# Substitutions in a minibinder against Fluviicoccus pilin

The target is a pilin from Fluviicoccus, possibly a single domain of the protein. The site runs along a helical face where alanines and other nonpolar residues lie between charged side chains, with a tryptophan-bearing segment alongside.

Target sequence: MAFQDRPCTGSARPLKSRVDARRSAAKPAVPVPVAVAPAVTTTPPQRAAIAEGMALLAPVKVQLVEYYQSQGRFPASNAALGLPPANQYVRRAVIGLEVRPKGVLLVRFNGQSGVEGGEVRLQADVSKPHMGLGWECTTPSFRDIAEWAGSCRYTGN

Starting minibinder, 63 residues: YYYYLSLMKKKNPQLFRMFIDSVREIRRIFDADPDADRELERELLEELMIFFIEYFLERRRRQ

Folding the sequences together gives this model.
């Protein structure tokens, strides 16, 4: 009894250790590698990947809107907006960002998205000119996307 | 950055709306995951804010 109540019970990493379990736990779970090494990149793969893509798309949407407002037509390529080629858009999960004709933006992802080569597509919507350009988000790749990124819809079967 | 966002809202409401919509979209994705990496979320939102403010200021300089 008393021995078990002593804080400094050798093998058991003292109660103090439990207080810091987060770091040592041992989870040996250790921080598993996975959990630890990627702590720098521990973002849950699919949601973080999609968020990265959306963050990269936002500047491009701004430039596309300005182009459309000044030219009266959509840019047909990355180069038309003065952007680097699609395959130079590389981040943790994004492997490309492409401007296509008719107001389409595509971003493609590596397997951290849950689908290697998966894509998210934005379509500029001019049907409500009094509201400016709208954006419709679809994906043929990410089946459950609407459950956590409700502005985007799955278009696969 | 608050001063510039306030000014953006007044002088370029379309750009400000696009910024807010982008912020909401990113936050919604992270909020749906209780284990979300909030440091990554903050990094993405900060980069976004810097782009929009710099873009806004560049456009004003051309006037």
């Amino acid at each position: 009894m008393a021995f078990q109540d002593r804080p400094c019970t050798g093998s058991a990493r003292p109660l103090k250790s439990r207080v810091d379990a987060r770091r040592s736990a041992a989870k040996p779970a250790v921080p598993v590698p996975v959990a630890v090494a990627p702590a720098v990149t521990t973002t849950p793969p699919q949601r973080a990947a999609i968020a990265e893509g959306m963050a990269l798309l936002a500047p491009v949407k701004v430039q596309l809107v300005e182009y459309y407002q000044s030219q009266g037509r959509f840019p047909a390529s990355n180069a038309a907006l003065g952007l680097p080629p699609a395959n130079q858009y590389v981040r943790r999960a994004v492997i490309g960002l492409e401007v296509r004709p008719k107001g389409v933006l595509l971003v493609r992802f590596n397997g951290q998205s849950g689908v290697e080569g998966g894509e998210v597509r934005l379509q500029a919507d001019v049907s409500k000119p009094h509201m400016g350009l709208g954006w419709e988000c679809t994906t043929p790749s990410f089946r459950d996307i609407a459950e956590w990124a409700g502005s985007c819809r799955y278009t696969g079967n | 950055y608050y001063y510039y966002l306030s000014l953006m809202k007044k002088k370029n409401p379309q750009l400000f709306r696009m910024f807010i919509d982008s912020v909401r979209e990113i936050r919604r994705i992270f909020d749906a995951d209780p284990d979300a990496d909030r440091e990554l979320e903050r990094e993405l939102l900060e980069e976004l804010m810097i782009f929009f403010i710099e873009y806004f200021l560049e456009r004003r300089r051309r006037q």

The binder lays its second and third helices against this face. All structures and binding outcomes here are computational estimates, and none has been measured. Each variant is made from, and compared with, the best design so far, called the template. Substituted residues are always the binder's, and the partners they touch are the pilin's.

## Threonine, methionine and aspartate in place of Gln14, Phe52 and Tyr55

Gln14 hydrogen-bonds to pilin Gln69, both aromatic rings rest on Val62, and Tyr55 also hydrogen-bonds to Glu66. The variant is predicted to bind more weakly. In a shifted pose, Met52 reaches Ala58, Pro59 and Val62, and Asp55 bonds to Gln63, but Thr14 has no steady partner. The new contacts apparently fail to repay the lost ones.

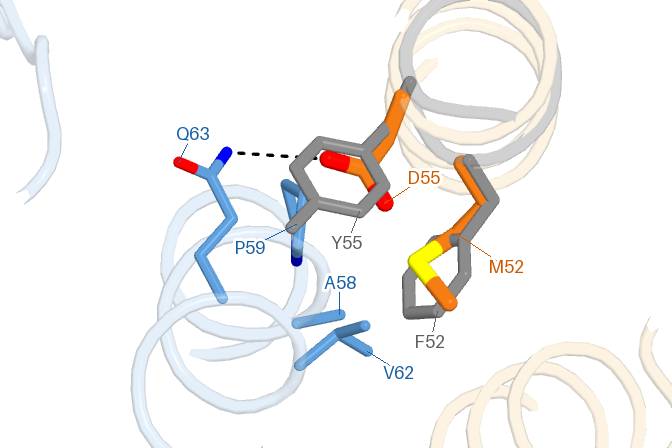
Asp55 and Met52 near pilin Ala58, Pro59, Val62 and Gln63, with old side chains gray, new ones orange and target residues blue. Here and below, any dashes link polar atoms that lie close in one sampled model; only those that persist from model to model count as bonds in the text.

## Arginine in place of Tyr55

Here only the third-helix tyrosine that touches pilin Val62 and Glu66 changes. The substitution is predicted to be neutral and is not kept. The binder shifts, and arginine forms a salt bridge with Glu66, perhaps offsetting the lost ring packing.

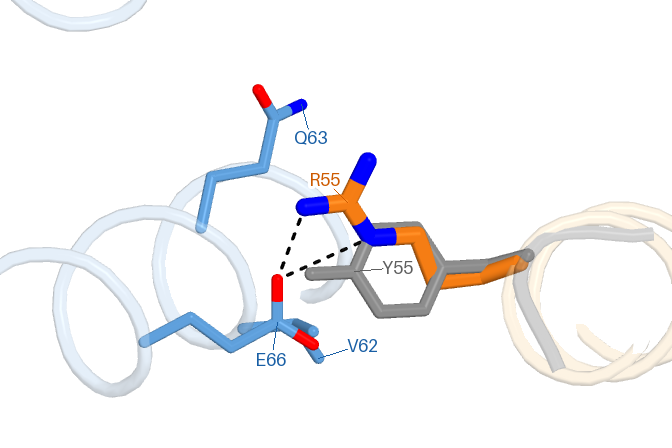
Arg55 beside pilin Val62, Gln63 and Glu66.

## Leucine in place of Arg62

Arg62, near the binder's C terminus, makes no lasting contact with the pilin. By the score, the variant is level with the template, which stays. Leucine finds no partner either, probably explaining the indifference.

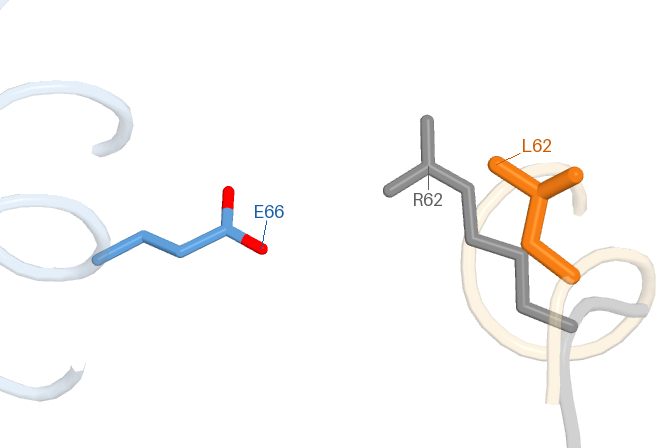
Binder Leu62 with pilin Glu66.

## Arginine, lysine and tyrosine in place of Gln14, Glu25 and Phe51

Gln14 bonds to pilin Gln69, Glu25 lies against Met54 and bonds to Ser151, and Phe51 covers Pro59 and Val62. This combination is inferior by the score. The pose moves: Arg14 only grazes Gln69, Tyr51 trades Val62 for a hydrogen bond to Gln63, and Lys25 sits near pilin Lys61. Repulsion between the lysines may contribute, though its share cannot be separated.

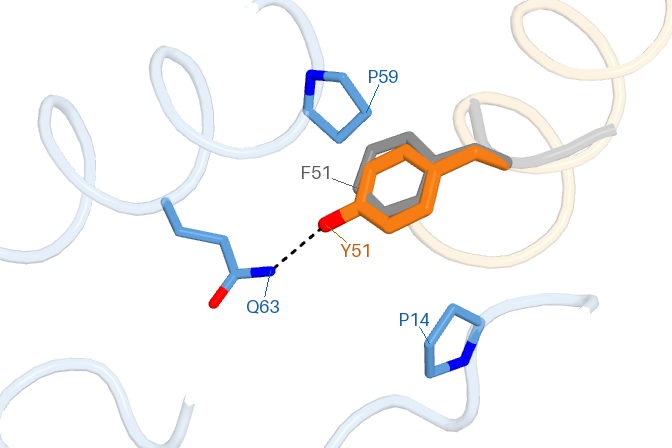
Tyr51 with pilin Pro14, Pro59 and Gln63.

## Glutamine, valine and tyrosine in place of Ile29, Leu40 and Leu48

Ile29, on the second helix, nestles among pilin Arg47, Ile50, Ala51, Trp148 and Ala149. On the third helix, Leu40 skims Ala48 and Arg92, while Leu48 skims Ala55, Ala58 and Pro59. The set is predicted to be strongly deleterious. No reliable pose emerges, so the cost of putting a polar amide in a largely nonpolar pocket is only a possible explanation.

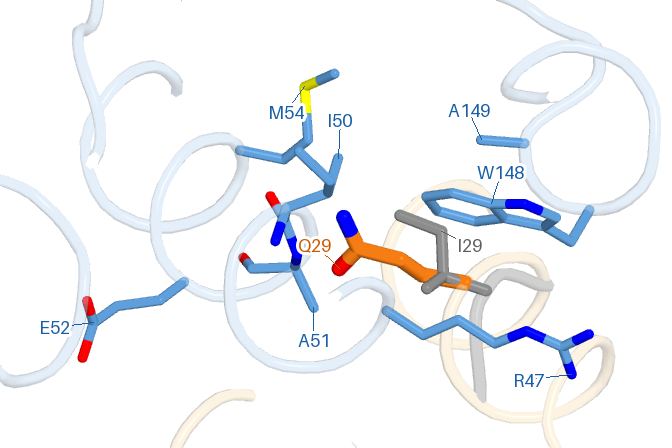
Gln29, overlaid on the earlier pose, among pilin Arg47, Ile50, Ala51, Trp148 and Ala149.

## Tryptophan in place of Ile29

The same isoleucine, between pilin Ala51 and Trp148, now changes alone. Predicted binding is much weaker. The indole reaches additional residues, Met54 and Ile145, but leaves Arg47, and the binder is displaced. It is probably too bulky to let the helix seat as before.

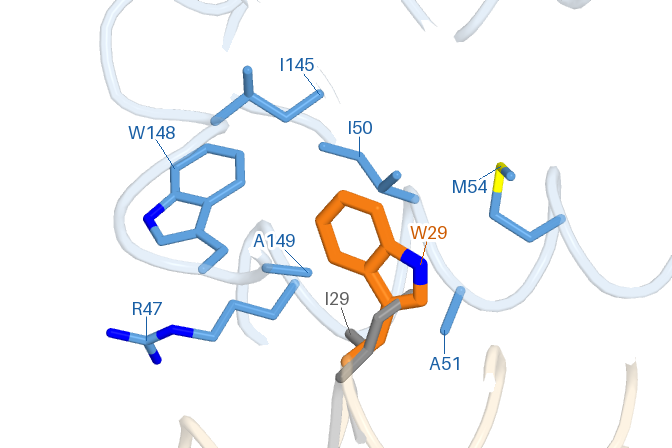
Trp29 among pilin Arg47, Ile50, Ala51, Met54, Ile145, Trp148 and Ala149.

## Phenylalanine in place of Leu40

Leu40 only just reaches pilin Ala48 and Arg92. This variant is predicted to bind more tightly and becomes the template. The ring settles against Ala48, Glu52 and Arg92. Its broad face likely fills space that leucine leaves open, covering the alanine methyl and the aliphatic stems of the charged residues.

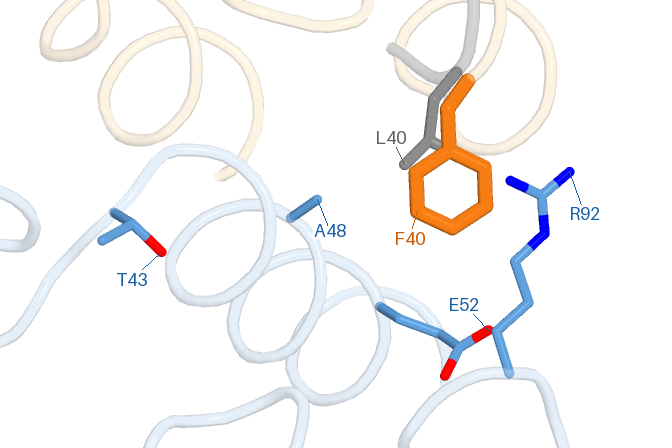
Phe40 with pilin Thr43, Ala48, Glu52 and Arg92.

## Lysine, methionine and aspartate in place of Asp33, Asp37 and Glu43

In the new template, loop residue Asp33 touches pilin Pro44 and Arg47, Asp37 has no steady partner, and Glu43 forms a salt bridge with Arg92. The variant is far inferior by the score. Lys33 and Met37 make only glancing contacts, Asp43 loses the bridge, and binder Ala32 lets go of Arg47 and Trp148. A shorter acid and a positive charge near Arg47 could both be costly.

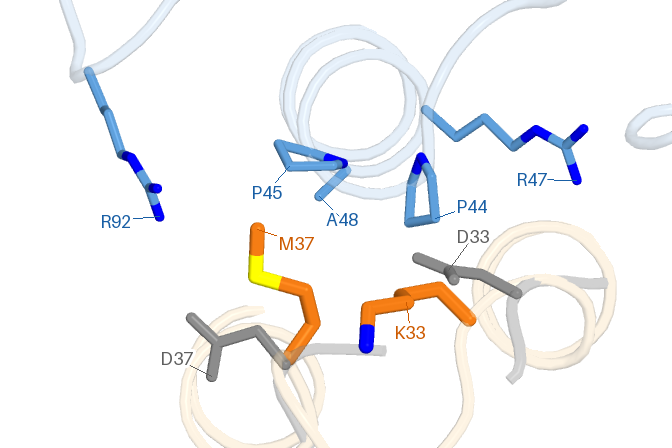
Met37 and Lys33 near pilin Pro44, Pro45, Arg47, Ala48 and Arg92.

## Arginine in place of Leu44

Leu44 lies over pilin Ala51, Glu52 and Ala55, in the middle of the site. The substitution is predicted to be deleterious. Arginine retains only Ala55 and forms no salt bridge with Glu52, although binder Leu48 now meets Ala55 too. This alanine-rich patch seems to prefer a compact nonpolar side chain.

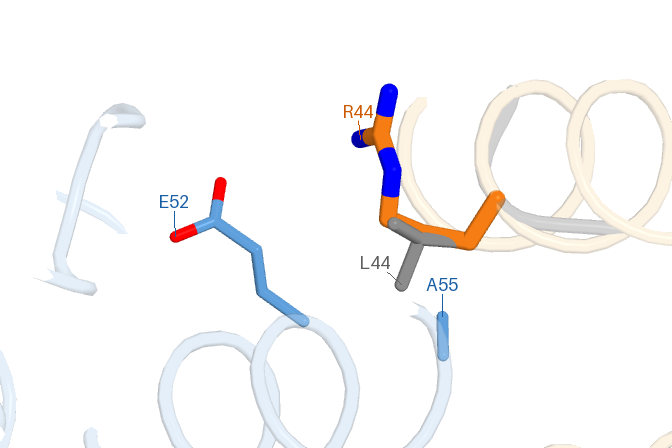
Arg44 beside pilin Glu52 and Ala55.

## Histidine, asparagine and valine in place of Phe40, Leu44 and Leu48

These residues follow successive helical turns: Phe40 meets pilin Ala48, Glu52 and Arg92, Leu44 covers Ala51, Glu52 and Ala55, and Leu48 brushes the surface around Ala58. The variant is predicted to bind much more weakly. His40 keeps the ring's partners and hydrogen-bonds to Glu52, while Asn44 and Val48 touch only Ala55. New salt bridges form with pilin Arg91 and Arg92, but polar gains apparently cannot replace the nonpolar cover.

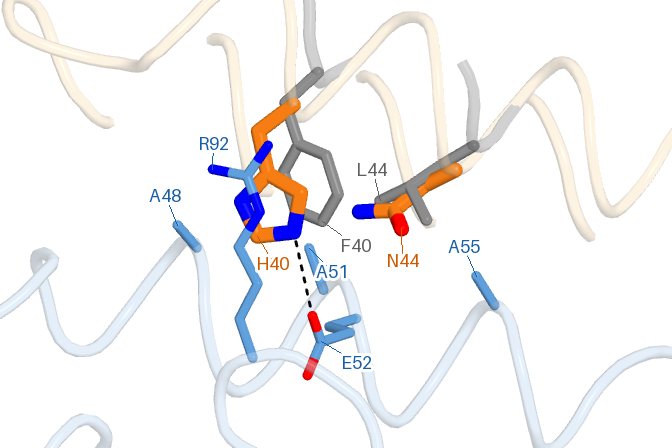
His40 and Asn44 with pilin Ala48, Ala51, Glu52, Ala55 and Arg92.

## Tyrosine, glycine and tryptophan in place of Asp33, Phe40 and Leu44

Asp33 adjoins pilin Pro44 and Arg47, while Phe40 and Leu44 cover the stretch from Ala48 to Ala55. By the score, the result is greatly inferior. Tyr33 preserves the loop contacts, but Gly40 has none and Trp44 touches only Glu52. Bulk at one position probably cannot make up for a side chain removed a turn away.

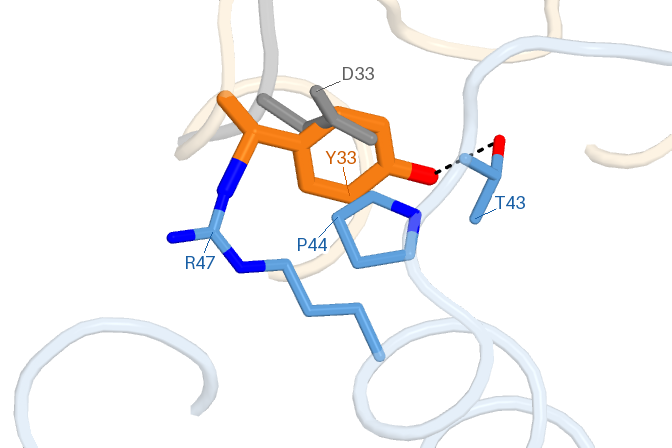
Tyr33 near pilin Thr43, Pro44 and Arg47.

## Arginine in place of Tyr55, alongside Phe40

In this template, Tyr55 still rests on pilin Val62 and bonds to Glu66. Predicted binding is essentially unchanged, and tyrosine stays. Arginine again pairs with Glu66, in what looks like an even exchange, although binder Ala32 loses its backbone bond to Arg47.

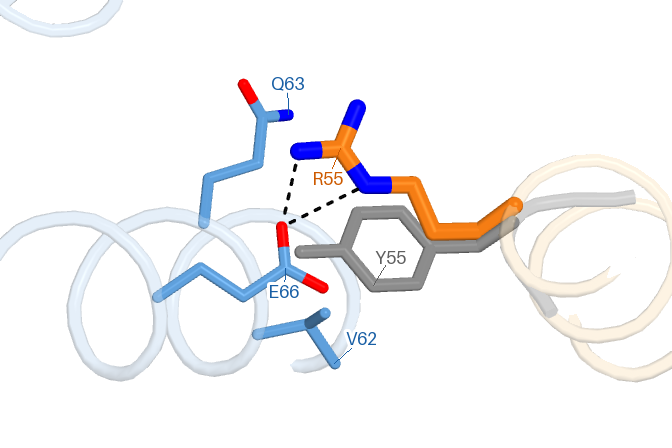
Arg55 with pilin Val62, Gln63 and Glu66.

## Glutamate in place of Leu15 and Asp33, glutamine in place of Glu43

Leu15 contacts pilin Val62, Asp33 contacts Pro44 and Arg47, and Glu43 pairs with Arg92. Together the substitutions are predicted to be highly deleterious. Glu33 gains a salt bridge to Arg47, but Gln43 scarcely reaches Arg92, and Glu15 places a charge against Val62. The latter changes plausibly outweigh the new bridge.

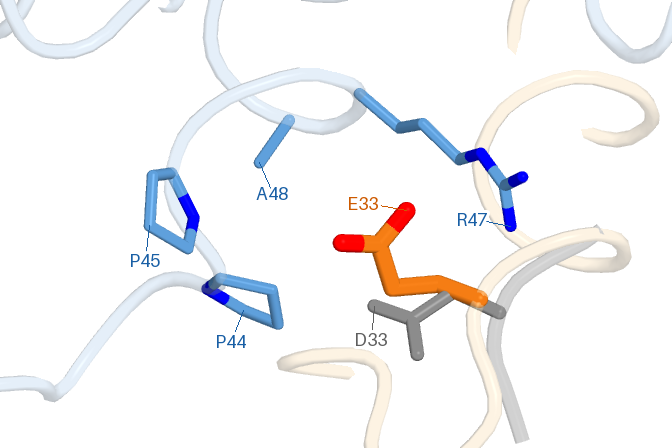
Glu33 beside pilin Pro44, Pro45, Arg47 and Ala48.

## Arginine, isoleucine and valine in place of Glu43, Leu44 and Phe52

Along the third helix, Glu43 pairs with pilin Arg92, Leu44 covers Ala51, Glu52 and Ala55, and Phe52 meets Val62. Much weaker binding is predicted. The binder repositions, Arg43 and Val52 lose steady contact, and Ile44 keeps only Glu52. Charge reversal and diminished packing may both matter, despite new contacts from binder Met8, Leu15 and Met18.

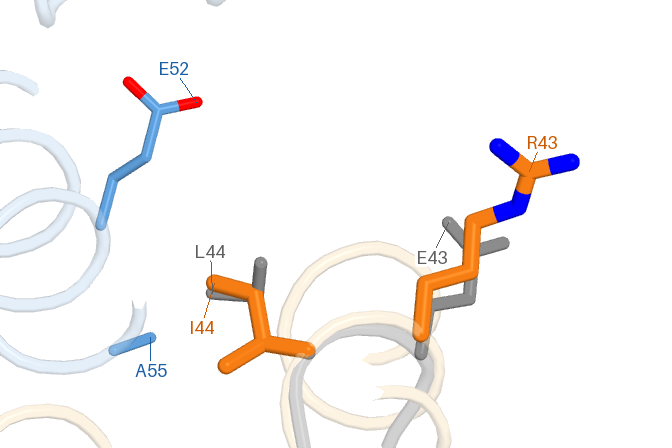
Ile44 and Arg43 with pilin Glu52 and Ala55.

## Tyrosine, leucine and lysine in place of Asp33, Phe52 and Tyr55

Asp33 touches pilin Pro44 and Arg47 at one end of the site; at the other, both rings meet Val62 and Tyr55 bonds to Glu66. The score places this variant far below the template. In an altered pose, Tyr33 moves onto Ala48 and Ala51, Leu52 disengages, and Lys55 lies against Glu66. Binder Leu15 also leaves Val62, so uncovering that valine may be part of the cost.

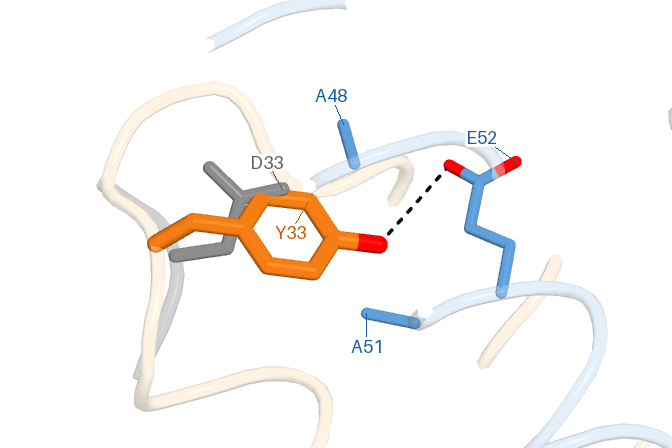
Tyr33 with pilin Ala48, Ala51 and Glu52.

## Histidine in place of Arg28

Arg28, on the second helix, brushes pilin Trp148. The predicted effect is neutral, and the template stands. Histidine only grazes Trp148, Ala149 and Gly150, suggesting a peripheral position.

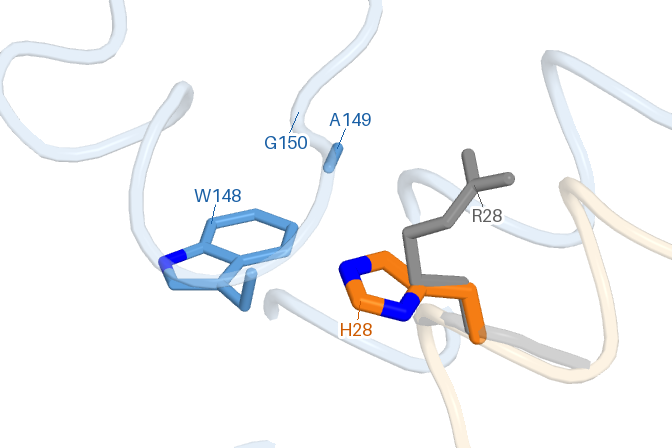
His28 near pilin Trp148, Ala149 and Gly150.

## Tyrosine in place of Phe30

Phe30 presses against pilin Ala48 and Ala51. Adding the hydroxyl is predicted to be strongly deleterious. Tyrosine touches the same alanines, so the contacts do not explain the loss. The hydroxyl may be crowded, or stripped of water without gaining a partner.

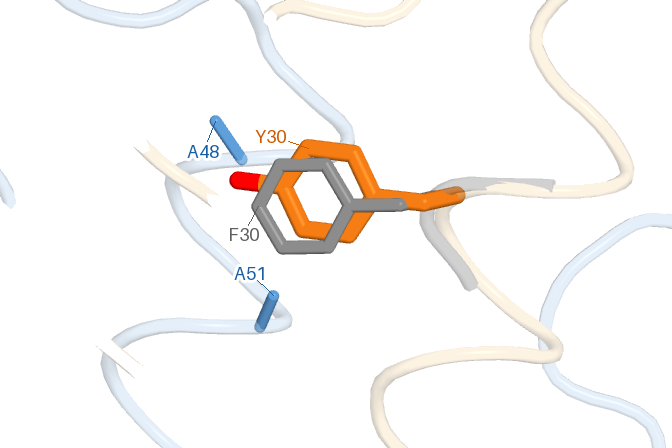
Tyr30 against pilin Ala48 and Ala51.

## Arginine, serine and leucine in place of Lys9, Ala32 and Arg60

Lys9 and Arg60 have no steady pilin contacts, while Ala32 touches Trp148 and makes a backbone hydrogen bond to Arg47. The variant is superior by the score, and all three substitutions are kept. Ser32 preserves those contacts and adds a hydrogen bond to Arg47, whereas Arg9 and Leu60 remain unengaged. That bond is a plausible cause, but no variant isolates it.

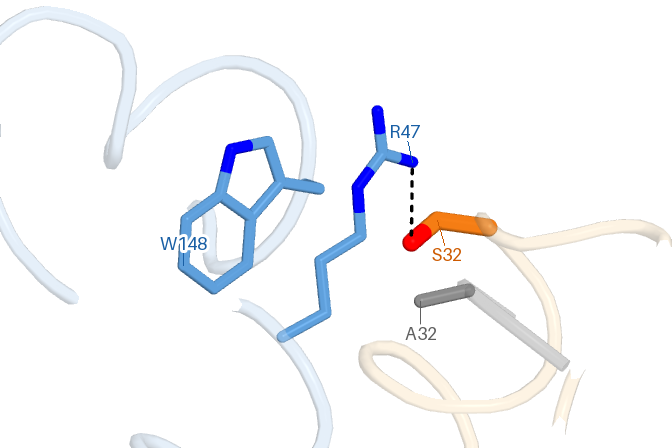
Ser32 with pilin Arg47 and Trp148.

## The resulting design and what this pilin favors

The best design carries Arg9, Ser32, Phe40 and Leu60, and is predicted to bind far more tightly than the starting minibinder.

Final sequence: YYYYLSLMRKKNPQLFRMFIDSVREIRRIFDSDPDADREFERELLEELMIFFIEYFLERLRRQ

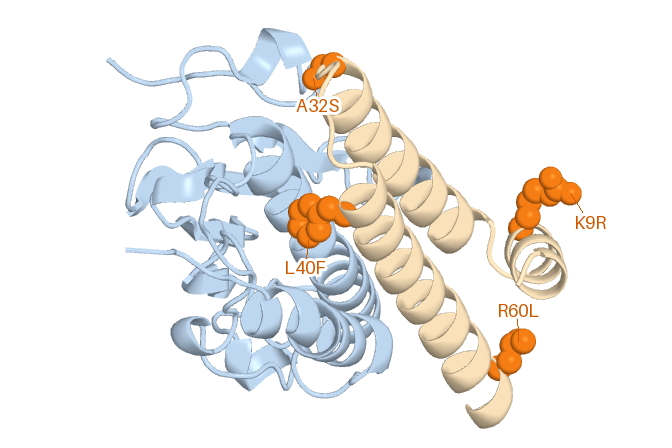
The final complex, with the pilin pale blue, the binder pale orange and side chains differing from the start as orange spheres.

The predictions favor closely fitted nonpolar side chains over the pilin's alanine-rich helix. Single substitutions give the clearest evidence: on the binder, isoleucine at 29 beside pilin Trp148, phenylalanine at 30 and 40 around Ala48, and leucine at 44 over Ala51 and Ala55. Combined substitutions suggest also keeping binder Leu15, Phe51 and Phe52 around pilin Val62.

At the margins, the models favor matched polar partners, though this evidence also comes from combinations: binder Glu43 with pilin Arg92, Glu25 with Ser151, and Ser32 with Arg47. Binder position 55 accepts either tyrosine or arginine opposite Glu66. The predictions argue against tryptophan at 29, a ring hydroxyl at 30, arginine at 44, and giving up nonpolar packing to gain hydrogen bonds or salt bridges in the core of the site.